Substitutions in a nanobody against a DUF1566 protein

The target is a DUF1566 domain-containing protein from Myxococcota.

Target sequence: MKRLLPRLVLGALAIAMPAAAAAPRDPPQYKFFDKDDPTIKDNFTLLEWDRRALITDATWAVADTSCSFLFGNTGRLPTIKELLTILDEDPHEKFEFGKIVFKMIDQDAFDGAQGTPVDLPYWTSTPAPDGKLWTLDFSTGAMVPKLATEKGNARCVR

Starting nanobody, numbered sequentially along the chain: QVQLVESGGGLAKPGGSLRLSCVATGTIDGGSPFGWYRQAPGKDRELVAEIAREGKTSYADSVKGRFTISRDDAKNAVYLQMSDLKSEDTAVYYCNIYGIQKGGGHLTIDQYWGQGTRVTVSS

This is the structural model for those sequences.
Amino acid sequence: MKRLLPRLVLGALAIAMPAAAAAPRDPPQYKFFDKDDPTIKDNFTLLEWDRRALITDATWAVADTSCSFLFGNTGRLPTIKELLTILDEDPHEKFEFGKIVFKMIDQDAFDGAQGTPVDLPYWTSTPAPDGKLWTLDFSTGAMVPKLATEKGNARCVR
Amino acid sequence: QVQLVESGGGLAKPGGSLRLSCVATGTIDGGSPFGWYRQAPGKDRELVAEIAREGKTSYADSVKGRFTISRDDAKNAVYLQMSDLKSEDTAVYYCNIYGIQKGGGHLTIDQYWGQGTRVTVSS
Repeated sequence: MKRLLPRLVLGALAIAMPAAAAAPRDPPQYKFFDKDDPTIKDNFTLLEWDRRALITDATWAVADTSCSFLFGNTGRLPTIKELLTILDEDPHEKFEFGKIVFKMIDQDAFDGAQGTPVDLPYWTSTPAPDGKLWTLDFSTGAMVPKLATEKGNARCVR
Repeated sequence: QVQLVESGGGLAKPGGSLRLSCVATGTIDGGSPFGWYRQAPGKDRELVAEIAREGKTSYADSVKGRFTISRDDAKNAVYLQMSDLKSEDTAVYYCNIYGIQKGGGHLTIDQYWGQGTRVTVSS
């Protein structure tokens, strides 16, 4: 009765564990002290996000110009890669106006005075094909190319 | 407050050209984006072209390659050079500027509009 080691072949699947995700869960990714804090520092990326001056329903040029007035005139639109770092793939639910609202962003960190509306995707500075710009939809996590003359929201960074 | 005055509209033939001008007067913060919008009868107002503070331009697909926006900050003016005009370009054209102000850690974004200048393209 010769035992083959088919279980050791399954044990060779130990190579399936990729390297751990970028940063540990402790300490928290976002550093802020209260809901009135004007900025959020991301401990994983070292980016600073504006918390209070959300731009809504703006063309790309308006969003870009508006960001440039923030952080003592050092603000900018994020790149698509930078904006993806604040996408939350496992968000908790929030209840608003008698319905559950689902947003793919850390709402404790980013819900300042204006919140994080998901009615429009969020502008980036990253060019997309055909002269468009990449946006990010925080209701779905989708990257959406849009013409600069269309409307979007924006979260500024430095 | 900002006042905007458009000029240069009129009648053109298909394939023709017009140059719209818009001069802003009053207190204007430098670097504000300028835009040209148009509204055809029975349609919503649409953004045609926009020019950012550093001169970056953007265009609606319907006018790309035919229209050119430019600005002259010394004169607080924005221009729309329209070429290869088509009947579907018939509309009232409006100049727009954004007033972007910061205070108390917030931004206020206001829009200022001109009265409009009519462009008619007919054979």

All structures and binding effects described here are computed, not measured.

What happens to affinity when Glu50Ile, Arg53Lys, Ile100Arg and Leu107Thr are introduced into the starting nanobody? Predicted affinity falls sharply. In the starting design, Glu50 hydrogen-bonds to target Thr59, Arg53 forms a salt bridge with target Asp64, and Ile100 and Leu107 in CDR3 cover a patch that includes target Ile55, Phe69 and Leu70. The mutant cannot be placed reliably on the target. Polar side chains may suit that greasy patch poorly, but no single substitution can be blamed. The starting design remains the template.

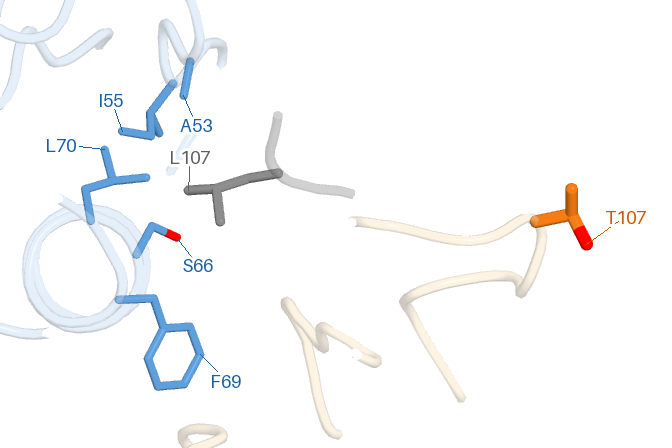
Leu107Thr is overlaid on the template's pose near target Ile55, Ser66 and Leu70, with the old side chain gray, the new one orange and target residues blue. These views use one predicted model apiece and draw its polar contacts as dashes; the text follows the consensus of the predictions, so the two can differ.

Do Pro33Gly and Tyr59Arg improve binding? No, they make predicted binding much worse. The template's Pro33 rests on Ala61, Val62 and Thr65 of the target helix, while its Tyr59 only grazes target Thr149. No convincing complex emerges, perhaps because glycine has no side chain to lay against the helix.

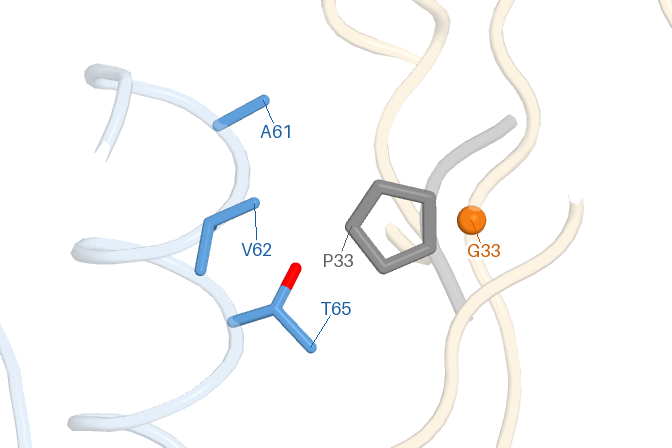
Pro33Gly is shown with target Ala61, Val62 and Thr65.

Would swapping the template for the Pro33Val mutant improve the design? Yes, it is a predicted improvement. Valine meets the same target residues as proline, Ala61, Val62 and Thr65, and its branched side chain may fit them better. Elsewhere, binder Lys56 gains a salt bridge to target Asp64, and binder Arg53 leaves target Thr65. This mutant becomes the template.

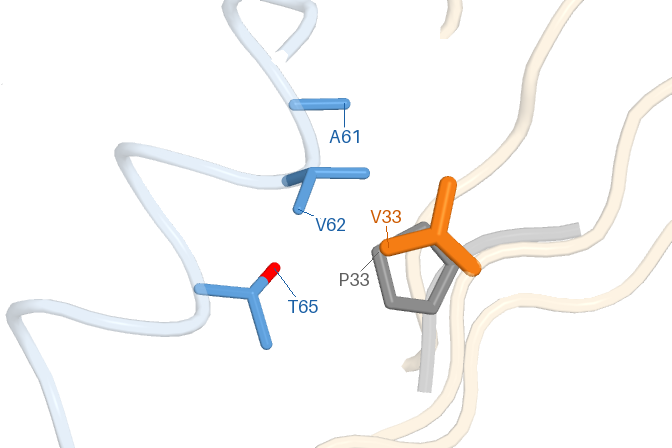
Pro33Val is shown with target Ala61, Val62 and Thr65.

How does affinity respond to Glu50Met, Tyr98Ile, His106Ser and Leu107Thr? It drops steeply in the prediction. In the template, Tyr98 lies against target Val62, His106 brushes target Arg52, and Leu107 contacts target Ala53, Ser66 and Leu70. The mutant's contacts are too uncertain to read, but methionine cannot reproduce glutamate's hydrogen bond to target Thr59, and threonine offers less nonpolar surface than leucine. The template is kept.

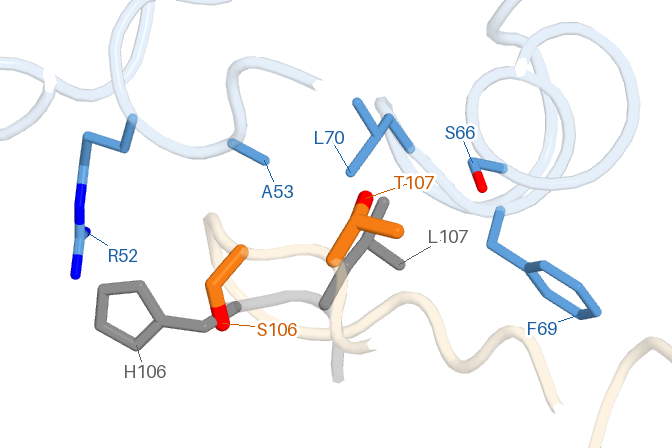
Leu107Thr and His106Ser are overlaid on the template's pose near target Arg52, Ala53, Ser66 and Leu70.

Do Glu50His and Leu107Tyr strengthen binding? No, modelled binding is far weaker, with no dependable arrangement of the two proteins. Rings replace both the glutamate that bonds to target Thr59 and the leucine beside target Leu70. Either could be a poor fit, and neither is carried forward.

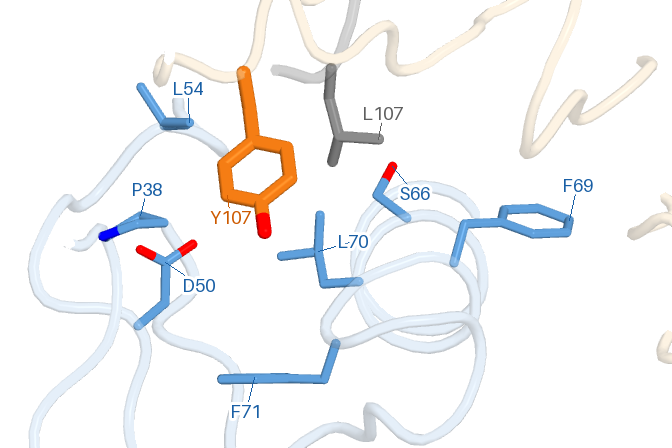
Leu107Tyr appears with target residues including Ser66, Phe69, Leu70 and Phe71.

Would the mutant carrying Ile100Leu and Gly105Gln make a better template? No, it is a predicted setback. Leucine keeps isoleucine's contacts with target Thr65, Ser66 and Phe69, and Gln105 turns a glancing contact with target Arg52 into a backbone hydrogen bond. Binder Lys102 and Leu107 gain packing against target Phe69, but the Lys56 salt bridge to target Asp64 goes, as do contacts with target Leu147 and Ala53. These losses may outweigh the gains.

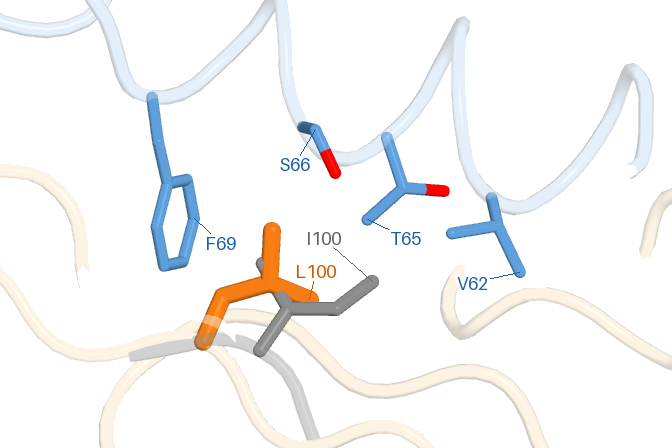
Ile100Leu is shown with target Val62, Thr65, Ser66 and Phe69.

What happens to affinity when Gly31Tyr is introduced? Predicted affinity holds about steady. Glycine in this CDR1 position scarcely reaches target Thr65 and Phe69, whereas tyrosine lies against both and against target Ser68. Meanwhile, target Phe69 gains contact with binder Lys102 and loses it with binder Ile100, so the ring may largely redistribute the packing. The template keeps glycine.

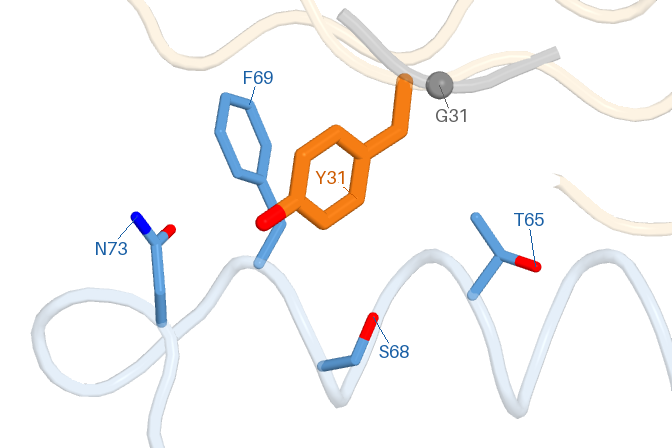
Gly31Tyr appears with target Thr65, Ser68, Phe69 and Asn73.

Do Leu107Pro and Ile109Val improve binding? No, they are expected to weaken it. Proline keeps target Leu70 and picks up Phe69, but gives up leucine's contacts with target Ala53 and Ser66. The shorter Val109 only skims target Val62, where isoleucine sits snugly, and binder Lys56 loses its salt bridge. Thinner packing by CDR3 is a plausible cause, and the template stands.

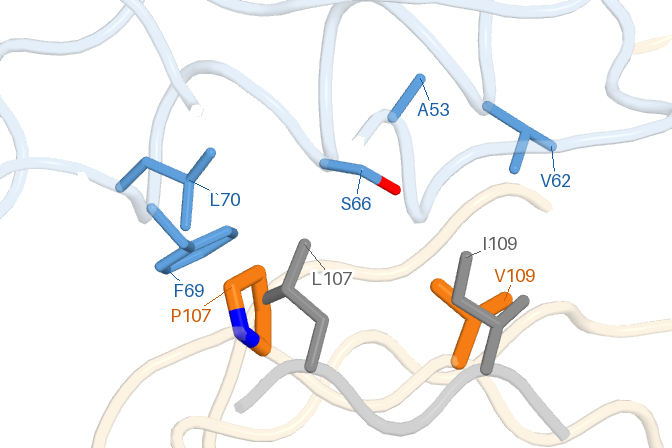
Leu107Pro and Ile109Val are shown with target Ala53, Val62, Ser66, Phe69 and Leu70.

Would adopting Gly31Gln, Ile100Leu, Gly104Tyr and Ile109Leu improve on the template? No, the prediction is a large setback. Gln31 reaches target Phe69 more fully than glycine does, position 104 still has no lasting contact, and both leucines keep the partners of the isoleucines they replace. Binder Leu107 loses target Ala53, but the contacts do not explain so large a drop.

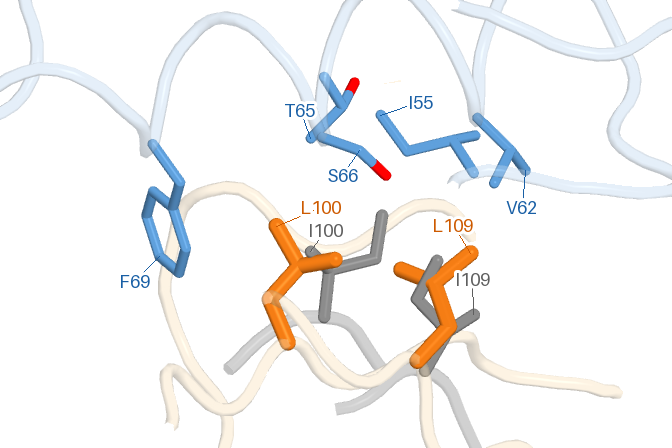
Ile100Leu and Ile109Leu appear with target Ile55, Val62, Thr65, Ser66 and Phe69.

What does Leu107Ser alone do to affinity? Computed affinity falls a long way. Serine hydrogen-bonds to the backbone of target Ser66, but leucine's packing against target Ala53, Ser66 and Leu70 disappears, and binder Ile109 comes off target Val62. A small polar group apparently cannot replace nonpolar bulk here, which may also bear on the mutants containing Leu107Thr. Leucine stays.

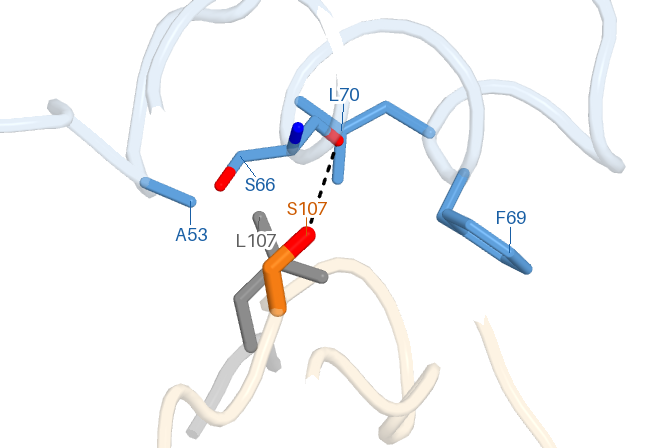
Leu107Ser is shown with target Ala53, Ser66, Phe69 and Leu70.

Does pairing Glu50Asn with Ile109Leu help binding? No, predicted binding is much worse, and the mutant finds no clear position on the target. Asparagine is shorter than glutamate and may miss target Thr59, while leucine changes the shape presented to target Val62. The two effects cannot be separated, and the template is unchanged.

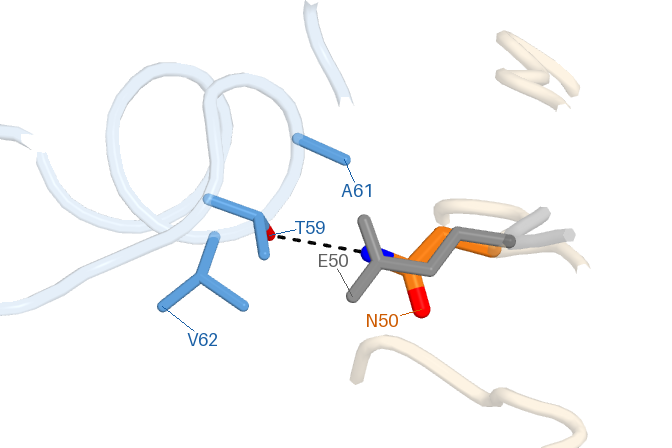
Glu50Asn appears with target Thr59, Ala61 and Val62.

Would switching to the mutant with Val33Ala and Ile100Tyr be an advance? No, it is a major computed setback. The template's Val33 and Ile100 both lie along the target helix, between Ala61 and Phe69. With no trustworthy model of the new complex, one can only suggest that alanine leaves a gap or that tyrosine crowds the helix.

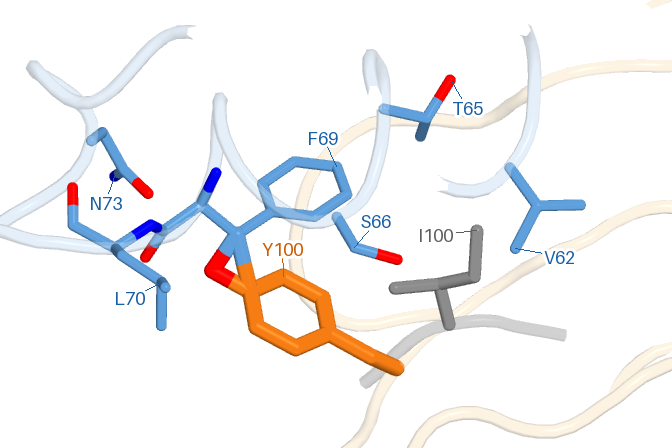
Ile100Tyr is shown with target residues including Thr65, Ser66 and Phe69.

What happens to affinity with Asp29Ser, Glu54Ser, Gly103Ile and His106Arg? It is predicted to stay about level. Ser54 replaces a negative charge close to target Asp64 with a hydrogen bond to it. Positions 29 and 103 remain without steady contacts, and Arg106 loses histidine's faint contact with target Arg52. New contacts form with target Ala61 and Thr65, but binder Lys56 loses its salt bridge and binder Ile109 leaves target Val62. Gains and losses seem to cancel, and the template is retained.

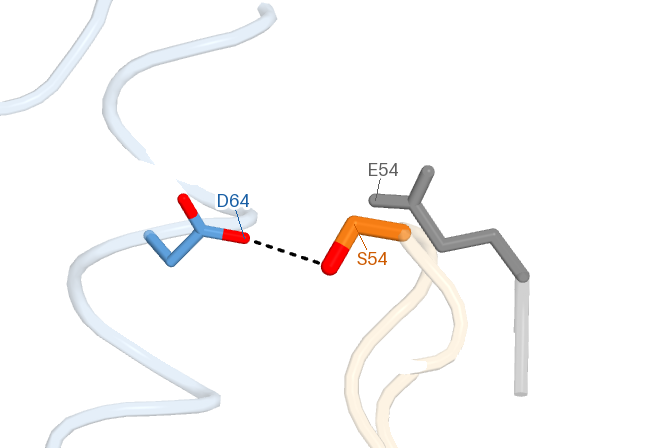
Glu54Ser appears with target Asp64.

Do Phe34Met, Ala52Thr, Lys102Leu and Gln111Arg improve binding? Yes, predicted binding is stronger. Thr52 settles against target Ala61, where alanine only grazes target Thr65. Leu102 trades lysine's hydrogen bond to the backbone of target Phe69 for packing against target Phe69 and Leu70, natural partners for a nonpolar side chain. Positions 34 and 111 make no stable target contact before or after, and binder Ile109 loses target Val62. The new packing may explain the gain, though no substitution is tested alone. All four enter the template.

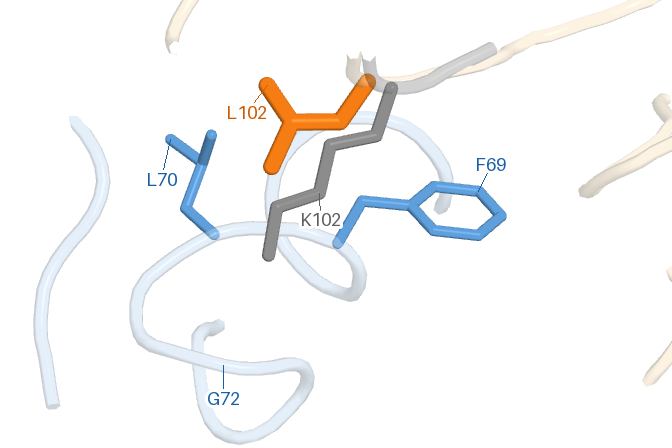
Lys102Leu is shown with target Phe69, Leu70 and Gly72.

Would adding Tyr98Asn and Gly103Ile improve on this template? Yes, the prediction is an improvement. Asn98 still touches target Val62, and Ile103, like glycine, has no steady partner. Elsewhere, binder Ile109 regains target Val62, binder Gly105 makes a backbone hydrogen bond to target Arg52, and binder Arg111 bonds to the backbone of target Thr56. Against that, binder Val33 loses target Thr65, binder Thr52 loses target Ala61, and the Lys56 salt bridge goes. CDR3 may be settling differently because of either substitution, and both are kept.

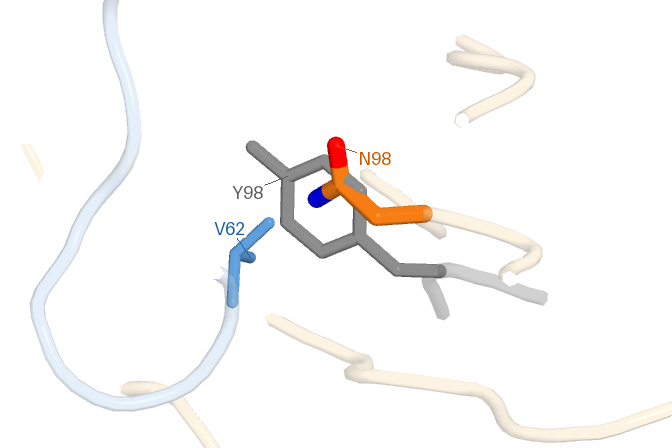
Tyr98Asn appears with target Val62.

The best design overall carries Pro33Val, Phe34Met, Ala52Thr, Tyr98Asn, Lys102Leu, Gly103Ile and Gln111Arg. It is predicted to bind far better than the starting nanobody, and its interface is modelled with confidence.

Final sequence: QVQLVESGGGLAKPGGSLRLSCVATGTIDGGSVMGWYRQAPGKDRELVAEITREGKTSYADSVKGRFTISRDDAKNAVYLQMSDLKSEDTAVYYCNINGIQLIGGHLTIDRYWGQGTRVTVSS

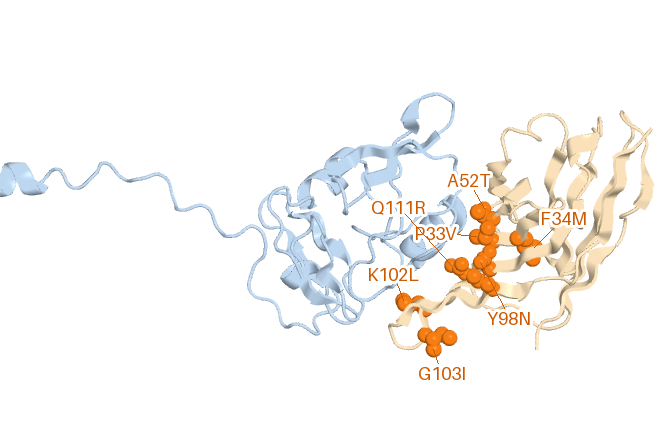
The whole final complex is shown with the target pale blue, the binder pale orange and side chains that differ from the start as orange spheres.

What, then, does this target want from a binder? The predictions favor medium-sized aliphatic side chains along the target's surface from Ala61 to Leu70: valine at binder position 33, isoleucine at 100 and 109, and leucine at 102 and 107. The evidence is clearest for Val33 and Leu107, where single substitutions isolate the effect.

Around this core, the favored design keeps Glu50 hydrogen-bonded to target Thr59, Lys56 against target Trp60, and framework residues Leu47 and Asp61 against target Thr149 and Leu147. Its Asn98 meets target Val62 without needing a ring. In the final model, Arg111 bonds to the target backbone at Thr56 and Asp57 and forms a salt bridge with Asp57, despite the nearby positive charge of target Lys151.

The predictions argue against serine at binder position 107 and show no clear benefit from tyrosine at 31. They also disfavor other replacements of Leu107, shrinking position 33, and replacing Glu50, Ile100 or Ile109, although those cautions rest on mutants with several substitutions at once.